Mutations in a minibinder against a rhodanese-like domain

The site on this rhodanese-like domain-containing protein from Ignavibacteriota poses a mixed chemical problem. Its helices present aliphatic and aromatic side chains, while nearby loops expose hydroxyls and backbone groups. A binder must cover the nonpolar surface without leaving polar groups buried and unpaired. All structures and binding effects described here are computed predictions, not experimental measurements.

Target sequence: MHSMGYKNVKDLKWGMCSWNEATSAGWVSNTNMASKGNRGGDMVSTNFPKPAAGELPALSTGSKDGAAILRARVEAVFAGGFTQKIARDGVMDATGDYFIVNYWSTDHYNWKHLNGAVQYTPGATSDLTLDNALKTLPTDKKIVIYCYTGQTSAQTAAYLAVLGYDVYSLLYGVNGIDWDNIPANKFVAETEVHDYPLVQ

Starting minibinder, 74 residues: MKITTEEVEVKNGLFRVIFSSNNDSDDYDDPDVIRLTTLFYRPKNDDGEYGEEEYLFTGPFGQLFKEVLKIIDQ

Here is the predicted structure of the unmutated complex.
Amino acid sequence: MHSMGYKNVKDLKWGMCSWNEATSAGWVSNTNMASKGNRGGDMVSTNFPKPAAGELPALSTGSKDGAAILRARVEAVFAGGFTQKIARDGVMDATGDYFIVNYWSTDHYNWKHLNGAVQYTPGATSDLTLDNALKTLPTDKKIVIYCYTGQTSAQTAAYLAVLGYDVYSLLYGVNGIDWDNIPANKFVAETEVHDYPLVQ
Amino acid sequence: MKITTEEVEVKNGLFRVIFSSNNDSDDYDDPDVIRLTTLFYRPKNDDGEYGEEEYLFTGPFGQLFKEVLKIIDQ
Repeated sequence: MHSMGYKNVKDLKWGMCSWNEATSAGWVSNTNMASKGNRGGDMVSTNFPKPAAGELPALSTGSKDGAAILRARVEAVFAGGFTQKIARDGVMDATGDYFIVNYWSTDHYNWKHLNGAVQYTPGATSDLTLDNALKTLPTDKKIVIYCYTGQTSAQTAAYLAVLGYDVYSLLYGVNGIDWDNIPANKFVAETEVHDYPLVQ
Repeated sequence: MKITTEEVEVKNGLFRVIFSSNNDSDDYDDPDVIRLTTLFYRPKNDDGEYGEEEYLFTGPFGQLFKEVLKIIDQ
């Protein structure tokens, strides 16, 4: 009695939802291009340093076997809808309620960022790794992570959720805040809505 | 389509991790790039041999997910 078909369908379903949030219909209605109003003026350039390192979140799974812990965490993340998401105004109207992770380069952070946001460098040697600055993330606060589009932040939020952080990904990233002036990865409907791969 | 496979030996077994993407862009925030992680696991038997491989999940975790394997092995 193996449920591999269920797991594959479930995983694909959630992956397709993340992909579909980047389609032109969702992006046009939720970016600053037509209807939501630009909030680039509410971003700042003030540096907010990383906190002192603390501990990783406590994971209570009832098992000391690492693989069993991993299975339980991933299953909990999928049962919760994979990635918790938050809309632009929910964060920007209440920035003090969150620890905000700016997941860009330092150059783009220095351009502008959400008020209170702390810069973490993405990439193969991400700041959000154990050997770098992962432990500077608080375990007792809600975390919002954002990038240009929300795609990388959603993947990274899922990873952090598996580790036990209470984390939200900002829908549409800075494209949803200041589309006109975003320094990279601007969503342009004519360019982005084309031959996306078929579901495999 | 780019596919890489890694094996990660942990205390009680062996993970096989497949990273796949629809292109080989290094831009982590490129909206045209889909990144998937597929994970298999073989538990180590009492005799030290690896047992039957079990599929765990596929999801859009990307390569950063390898950190989870490092952390749970501690």

Each candidate is made by mutating the incumbent, the best binder so far, and is compared with it.

Candidate 1. N12M replaces a binder loop asparagine that only grazes target Asp65. Predicted binding shows a large loss relative to the incumbent, which remains the starting design. The variant cannot be placed reliably on the target. Methionine removes a polar amide, but so marginal a contact does not explain the size of the effect.

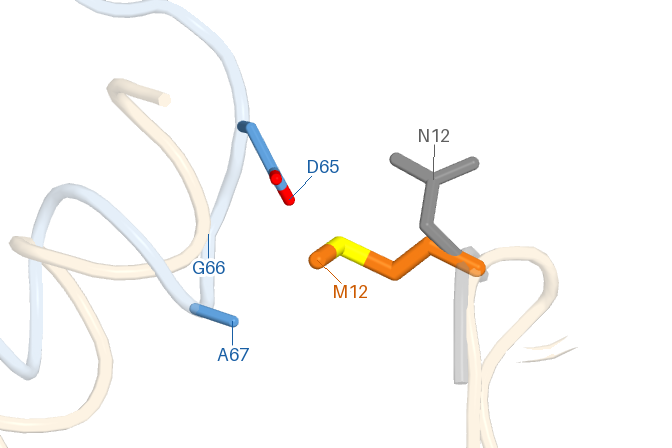
N12M, laid onto the earlier design's pose near target Asp65, Gly66 and Ala67, with the old side chain gray, the new one orange and target residues blue. These views use one predicted model apiece and draw its polar contacts as dashes; the description keeps to bonds found in a majority of the models.

Candidate 2. L39F enlarges a residue of the binder's third strand that rests against target Leu70. The variant is predicted to roughly match the incumbent and is not retained. Phenylalanine meets the same leucine, suggesting that either hydrophobic side chain serves here.

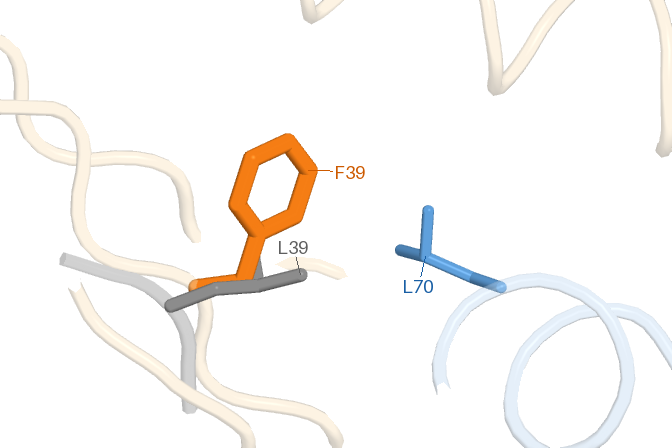
L39F beside target Leu70.

Candidate 3. Y28N, F61D and L64I are introduced together. In the binder's loops, Tyr28 contacts target Gly123 and Thr152, and Phe61 lies against target Phe78, Phe82, Ala158 and Val162. Binder Leu64, in the helix, touches target Tyr159. The computed verdict is greatly reduced binding, and the set is discarded. No reliable bound arrangement emerges. Placing a carboxylate in a hydrophobic patch is a plausible cause, although the three effects cannot be separated.

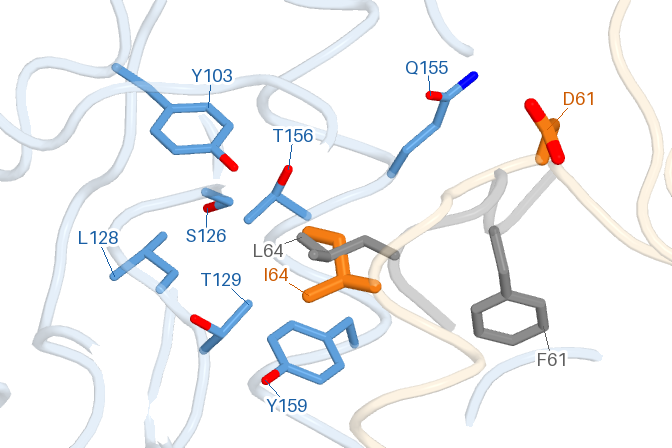
L64I and F61D, with target residues including Thr129, Gln155 and Tyr159.

Candidate 4. R35H alters a third-strand arginine that brushes target Gln155. In the binder's helix, Q63Y replaces a glutamine with no persistent partner, and L64N replaces the leucine against target Tyr159. The combination is a predicted upgrade and becomes the incumbent. Binder His35 hydrogen-bonds through its backbone to target Gln155, and binder Tyr63 covers target Ala124. Binder Asn64 touches target Thr129 and bonds to the backbone of target Gly123. Better pairing with this target loop may contribute, but no single mutation can be credited.

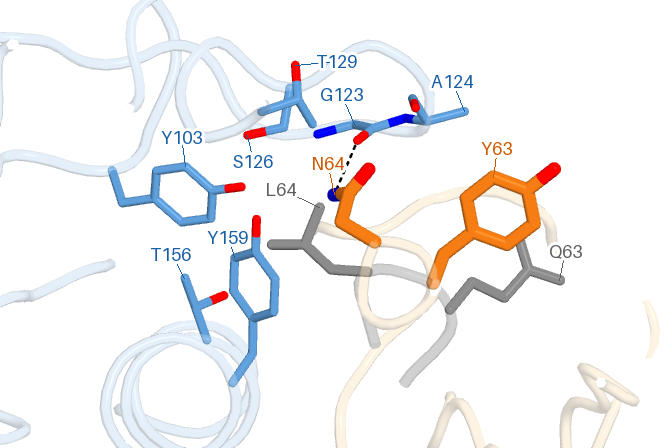
L64N and Q63Y, with target residues including Gly123, Ala124, Thr129 and Tyr159.

Candidate 5. F61N removes the binder loop ring that now contacts target Val74, Phe78, Phe82, Ala158 and Val162. Modelled binding falls relative to the incumbent, and phenylalanine stays. The asparagine makes only a glancing contact with target Gln155, and the binder shifts position. A small polar side chain probably cannot fill this broad hydrophobic patch, which also fits the result for the aspartate-containing candidate.

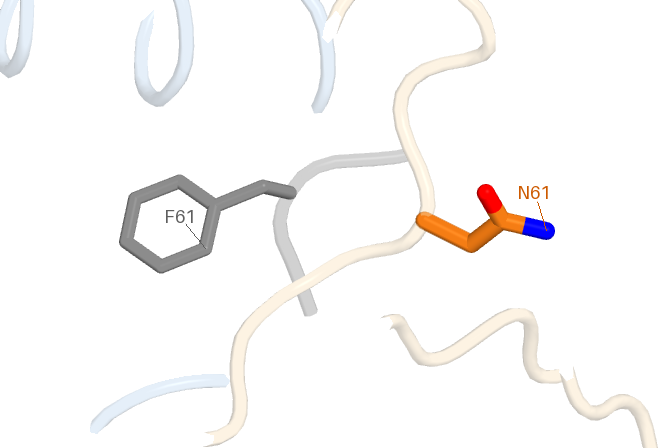
F61N, with the old binder laid onto the new pose and no target residue near enough to be drawn.

Candidate 6. Y28F removes the hydroxyl from the binder loop tyrosine beside target Gly123 and Ala124, while F65W enlarges a helix residue touching target Leu70 and Val162. The pair is predicted to underperform the incumbent and is dropped. Binder Phe28 keeps its backbone hydrogen bond to target Thr152 but leaves the glycine and alanine. Binder Trp65 keeps target Leu70 but loses Val162. Either loss could be responsible.

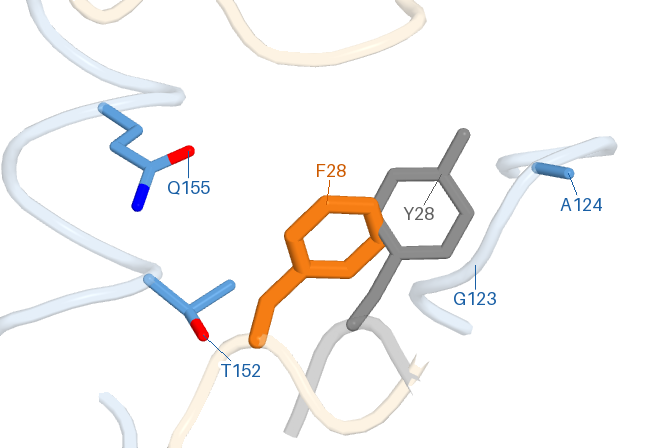
Y28F near target Gly123, Ala124, Thr152 and Gln155.

Candidate 7. D29L replaces a binder loop aspartate. In the starting design it hydrogen-bonds to target Tyr148, Thr149, Thr152 and Asn185, but in the incumbent it merely rests against Tyr148. The predicted verdict is improved binding, and D29L is carried forward. Leucine contacts target Pro122, and a salt bridge appears between binder Lys70 and target Asp131. A carboxylate that has lost its hydrogen bonds is probably costly to bury, whereas leucine suits the nonpolar proline ring.

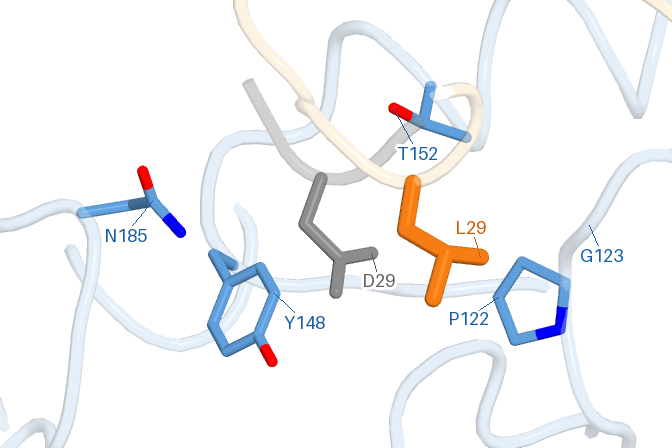
D29L among target Pro122, Gly123, Tyr148, Thr152 and Asn185.

Candidate 8. L36Q changes a third-strand binder leucine in faint contact with target Leu12. This variant is expected to bind less well, so the incumbent stands. Glutamine reaches target Leu198 and bonds to the backbone of target Val199. However, binder Val33 and His35 lose their backbone hydrogen bonds to target Gln155, and binder Phe61 leaves target Val74. The new contacts apparently fail to compensate in this background.

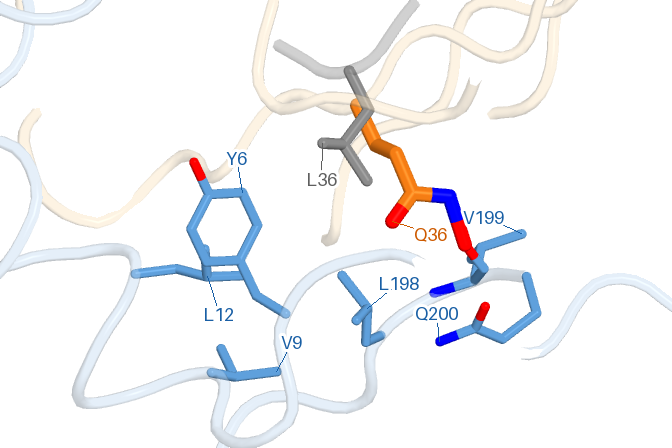
L36Q, with target residues including Leu12, Leu198 and Val199.

Candidate 9. E67D shortens a binder helix glutamate that touches target Thr129 and Tyr159 and hydrogen-bonds to the backbone of target Leu130. The change is a predicted downgrade and is not kept. Aspartate preserves these interactions, so local contacts do not explain the result. Its shorter reach may disturb the helix, since binder Asn64 loses a bond to the backbone of target Ala124.

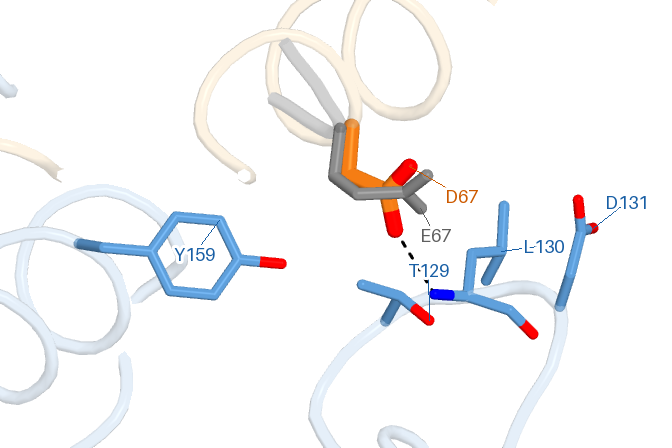
E67D beside target Thr129, Leu130, Asp131 and Tyr159.

Candidate 10. L36Q, at the strand position grazing target Leu12, is combined with G62D, at a binder loop glycine that skims target Gln155. The computed result is a gain over the incumbent, and both mutations are adopted. Binder Gln36 has no lasting partner, while binder Asp62 lies against target Gln155. Because L36Q alone is unfavorable on the same incumbent, the benefit points to G62D, at least in this pairing. Aspartate may offer the glutamine a polar surface and restrain a flexible loop.

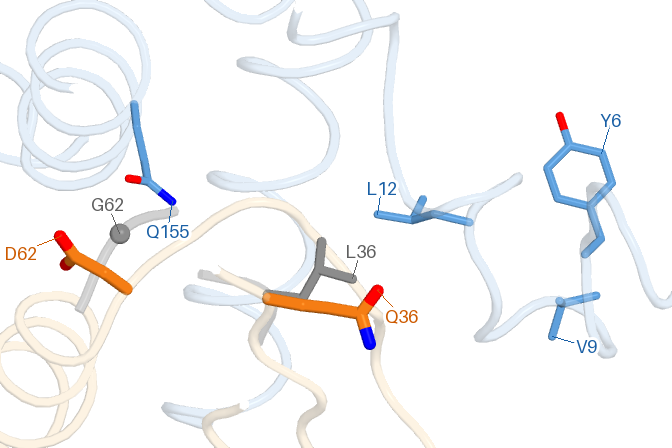
L36Q and G62D, with target Tyr6, Val9, Leu12 and Gln155.

Candidate 11. Y41P replaces a third-strand binder tyrosine resting on target Ala67. The variant is predicted to fall short of the incumbent and is set aside. Proline holds no stable contact with the target, and binder Pro60 loses target Trp19 and Gln155. Lacking a backbone NH, proline may distort the strand in addition to uncovering the alanine.

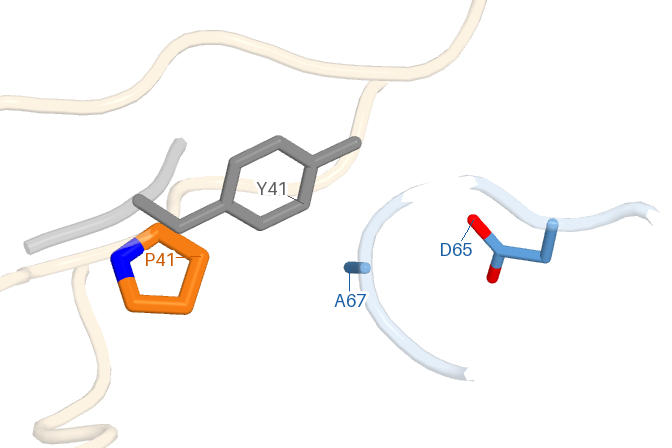
Y41P near target Asp65 and Ala67.

Candidate 12. Y28N, now tested alone, replaces the binder loop ring that covers target Gly123 and Ala124 and whose backbone bonds to target Thr152. The modelled verdict is reduced binding, and tyrosine remains. Asparagine keeps the threonine bond and adds one to the glycine backbone, but loses the alanine. The phenylalanine variant also loses that contact, suggesting that tyrosine's full reach matters more than an added hydrogen bond.

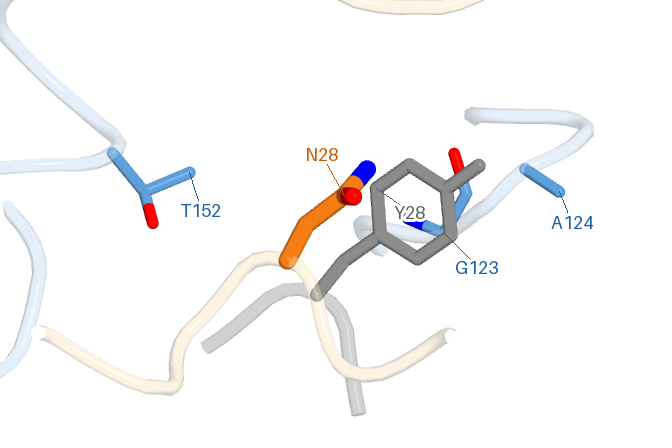
Y28N beside target Gly123, Ala124 and Thr152.

Candidate 13. Y41F removes the hydroxyl from the binder strand residue on target Ala67, and F65L shrinks the helix residue now touching target Val74 and Val162. Predicted binding is far weaker, and neither mutation is retained. Binder Phe41 still meets the alanine, but binder Leu65 has no consistent partner, and binder Asn64 loses its bonds to the backbone of target Gly123 and Ser126. Poor filling at position 65 is the likelier cause, though it is not isolated.

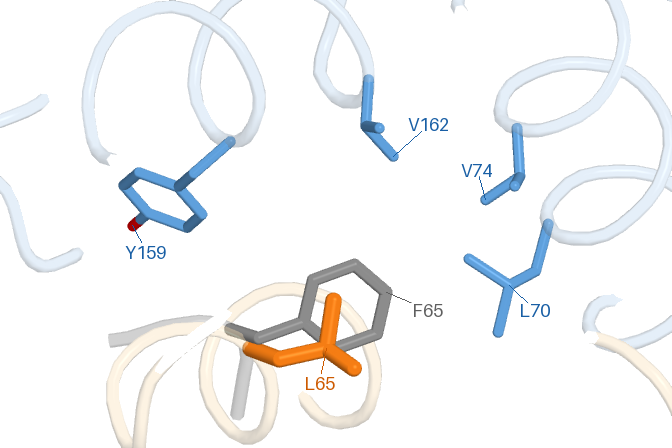
F65L, with target Leu70, Val74, Tyr159 and Val162.

Candidate 14. F57V reduces a residue of the binder's fourth strand that lies across target Leu70 and Val74. It is a computed downgrade, leaving the incumbent in place. Valine reaches both partners, but binder Pro60, Phe61 and Tyr63 lose target Trp19, Phe78 and Ala124, respectively. The larger ring may bury more surface and support the adjoining loop.

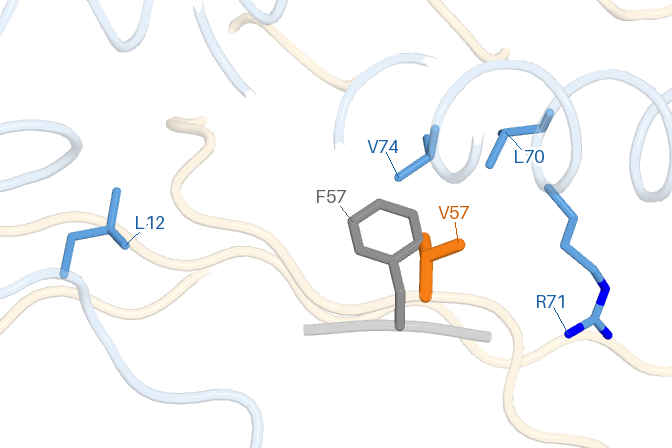
F57V near target Leu12, Leu70, Arg71 and Val74.

Candidate 15. N64L restores the starting leucine in the binder's helix, where asparagine touches target Tyr159 and hydrogen-bonds to target Gly123 and Ser126. The prediction is a loss relative to the incumbent, so asparagine is kept. Leucine retains only the tyrosine contact. The side chains are similar in size, which suggests that the amide's bonds to the target loop account for the difference and supports a role for L64N in candidate 4.

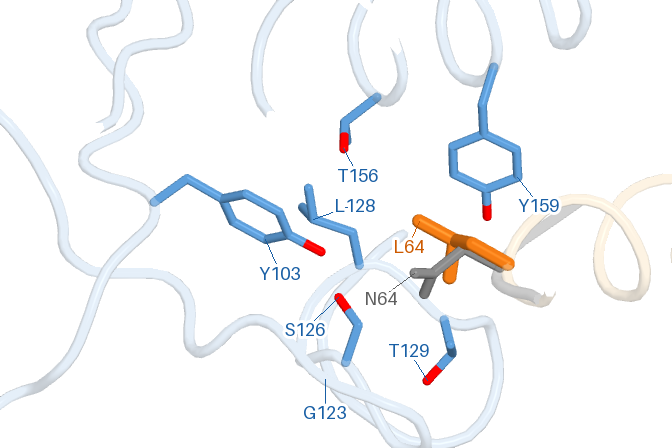
N64L, with target residues including Gly123, Ser126, Thr129 and Tyr159.

The best design overall is candidate 10, which carries D29L, R35H, L36Q, G62D, Q63Y and L64N. Its interface is modelled with confidence, and it is predicted to bind far better than the starting design.

Final sequence: MKITTEEVEVKNGLFRVIFSSNNDSDDYLDPDVIHQTTLFYRPKNDDGEYGEEEYLFTGPFDYNFKEVLKIIDQ

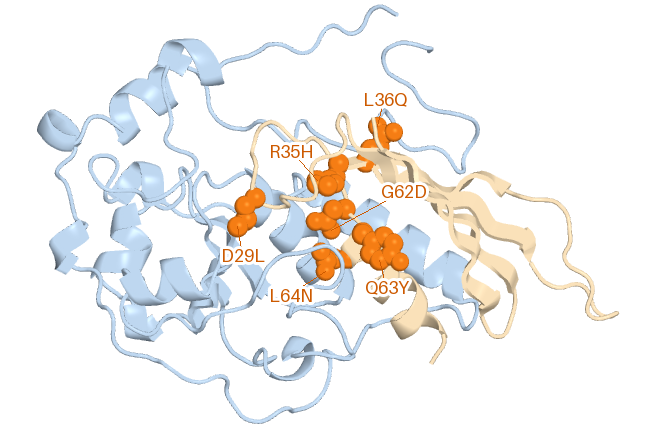
The final complex, with the target pale blue, the binder pale orange and side chains that differ from the start as orange spheres.

On the target's hydrophobic face, the predictions favor large nonpolar side chains. Binder Phe61 covers target Phe78, Phe82, Ala158, Tyr159 and Val162, while binder Phe57 spans target Leu70 and Val74. Binder Phe65 also appears preferred, although its replacements are tested only alongside other mutations. Binder position 39 accepts leucine or phenylalanine.

Along the target's loops, the predictions favor chemistry matched to each spot: binder Tyr28 over target Gly123 and Ala124, binder Leu29 against target Pro122 and Tyr148, binder Asn64 bonding to target Gly123 and Ser126, and binder Glu67 reaching the backbone of target Leu130. Binder Asp62 beside target Gln155 is favored in combination with binder Gln36.

Within the binder, the predictions argue against a small polar residue at 61, smaller side chains at 28, 57 or 67, leucine at 64, proline at strand position 41 and, for reasons that remain unclear, methionine at 12.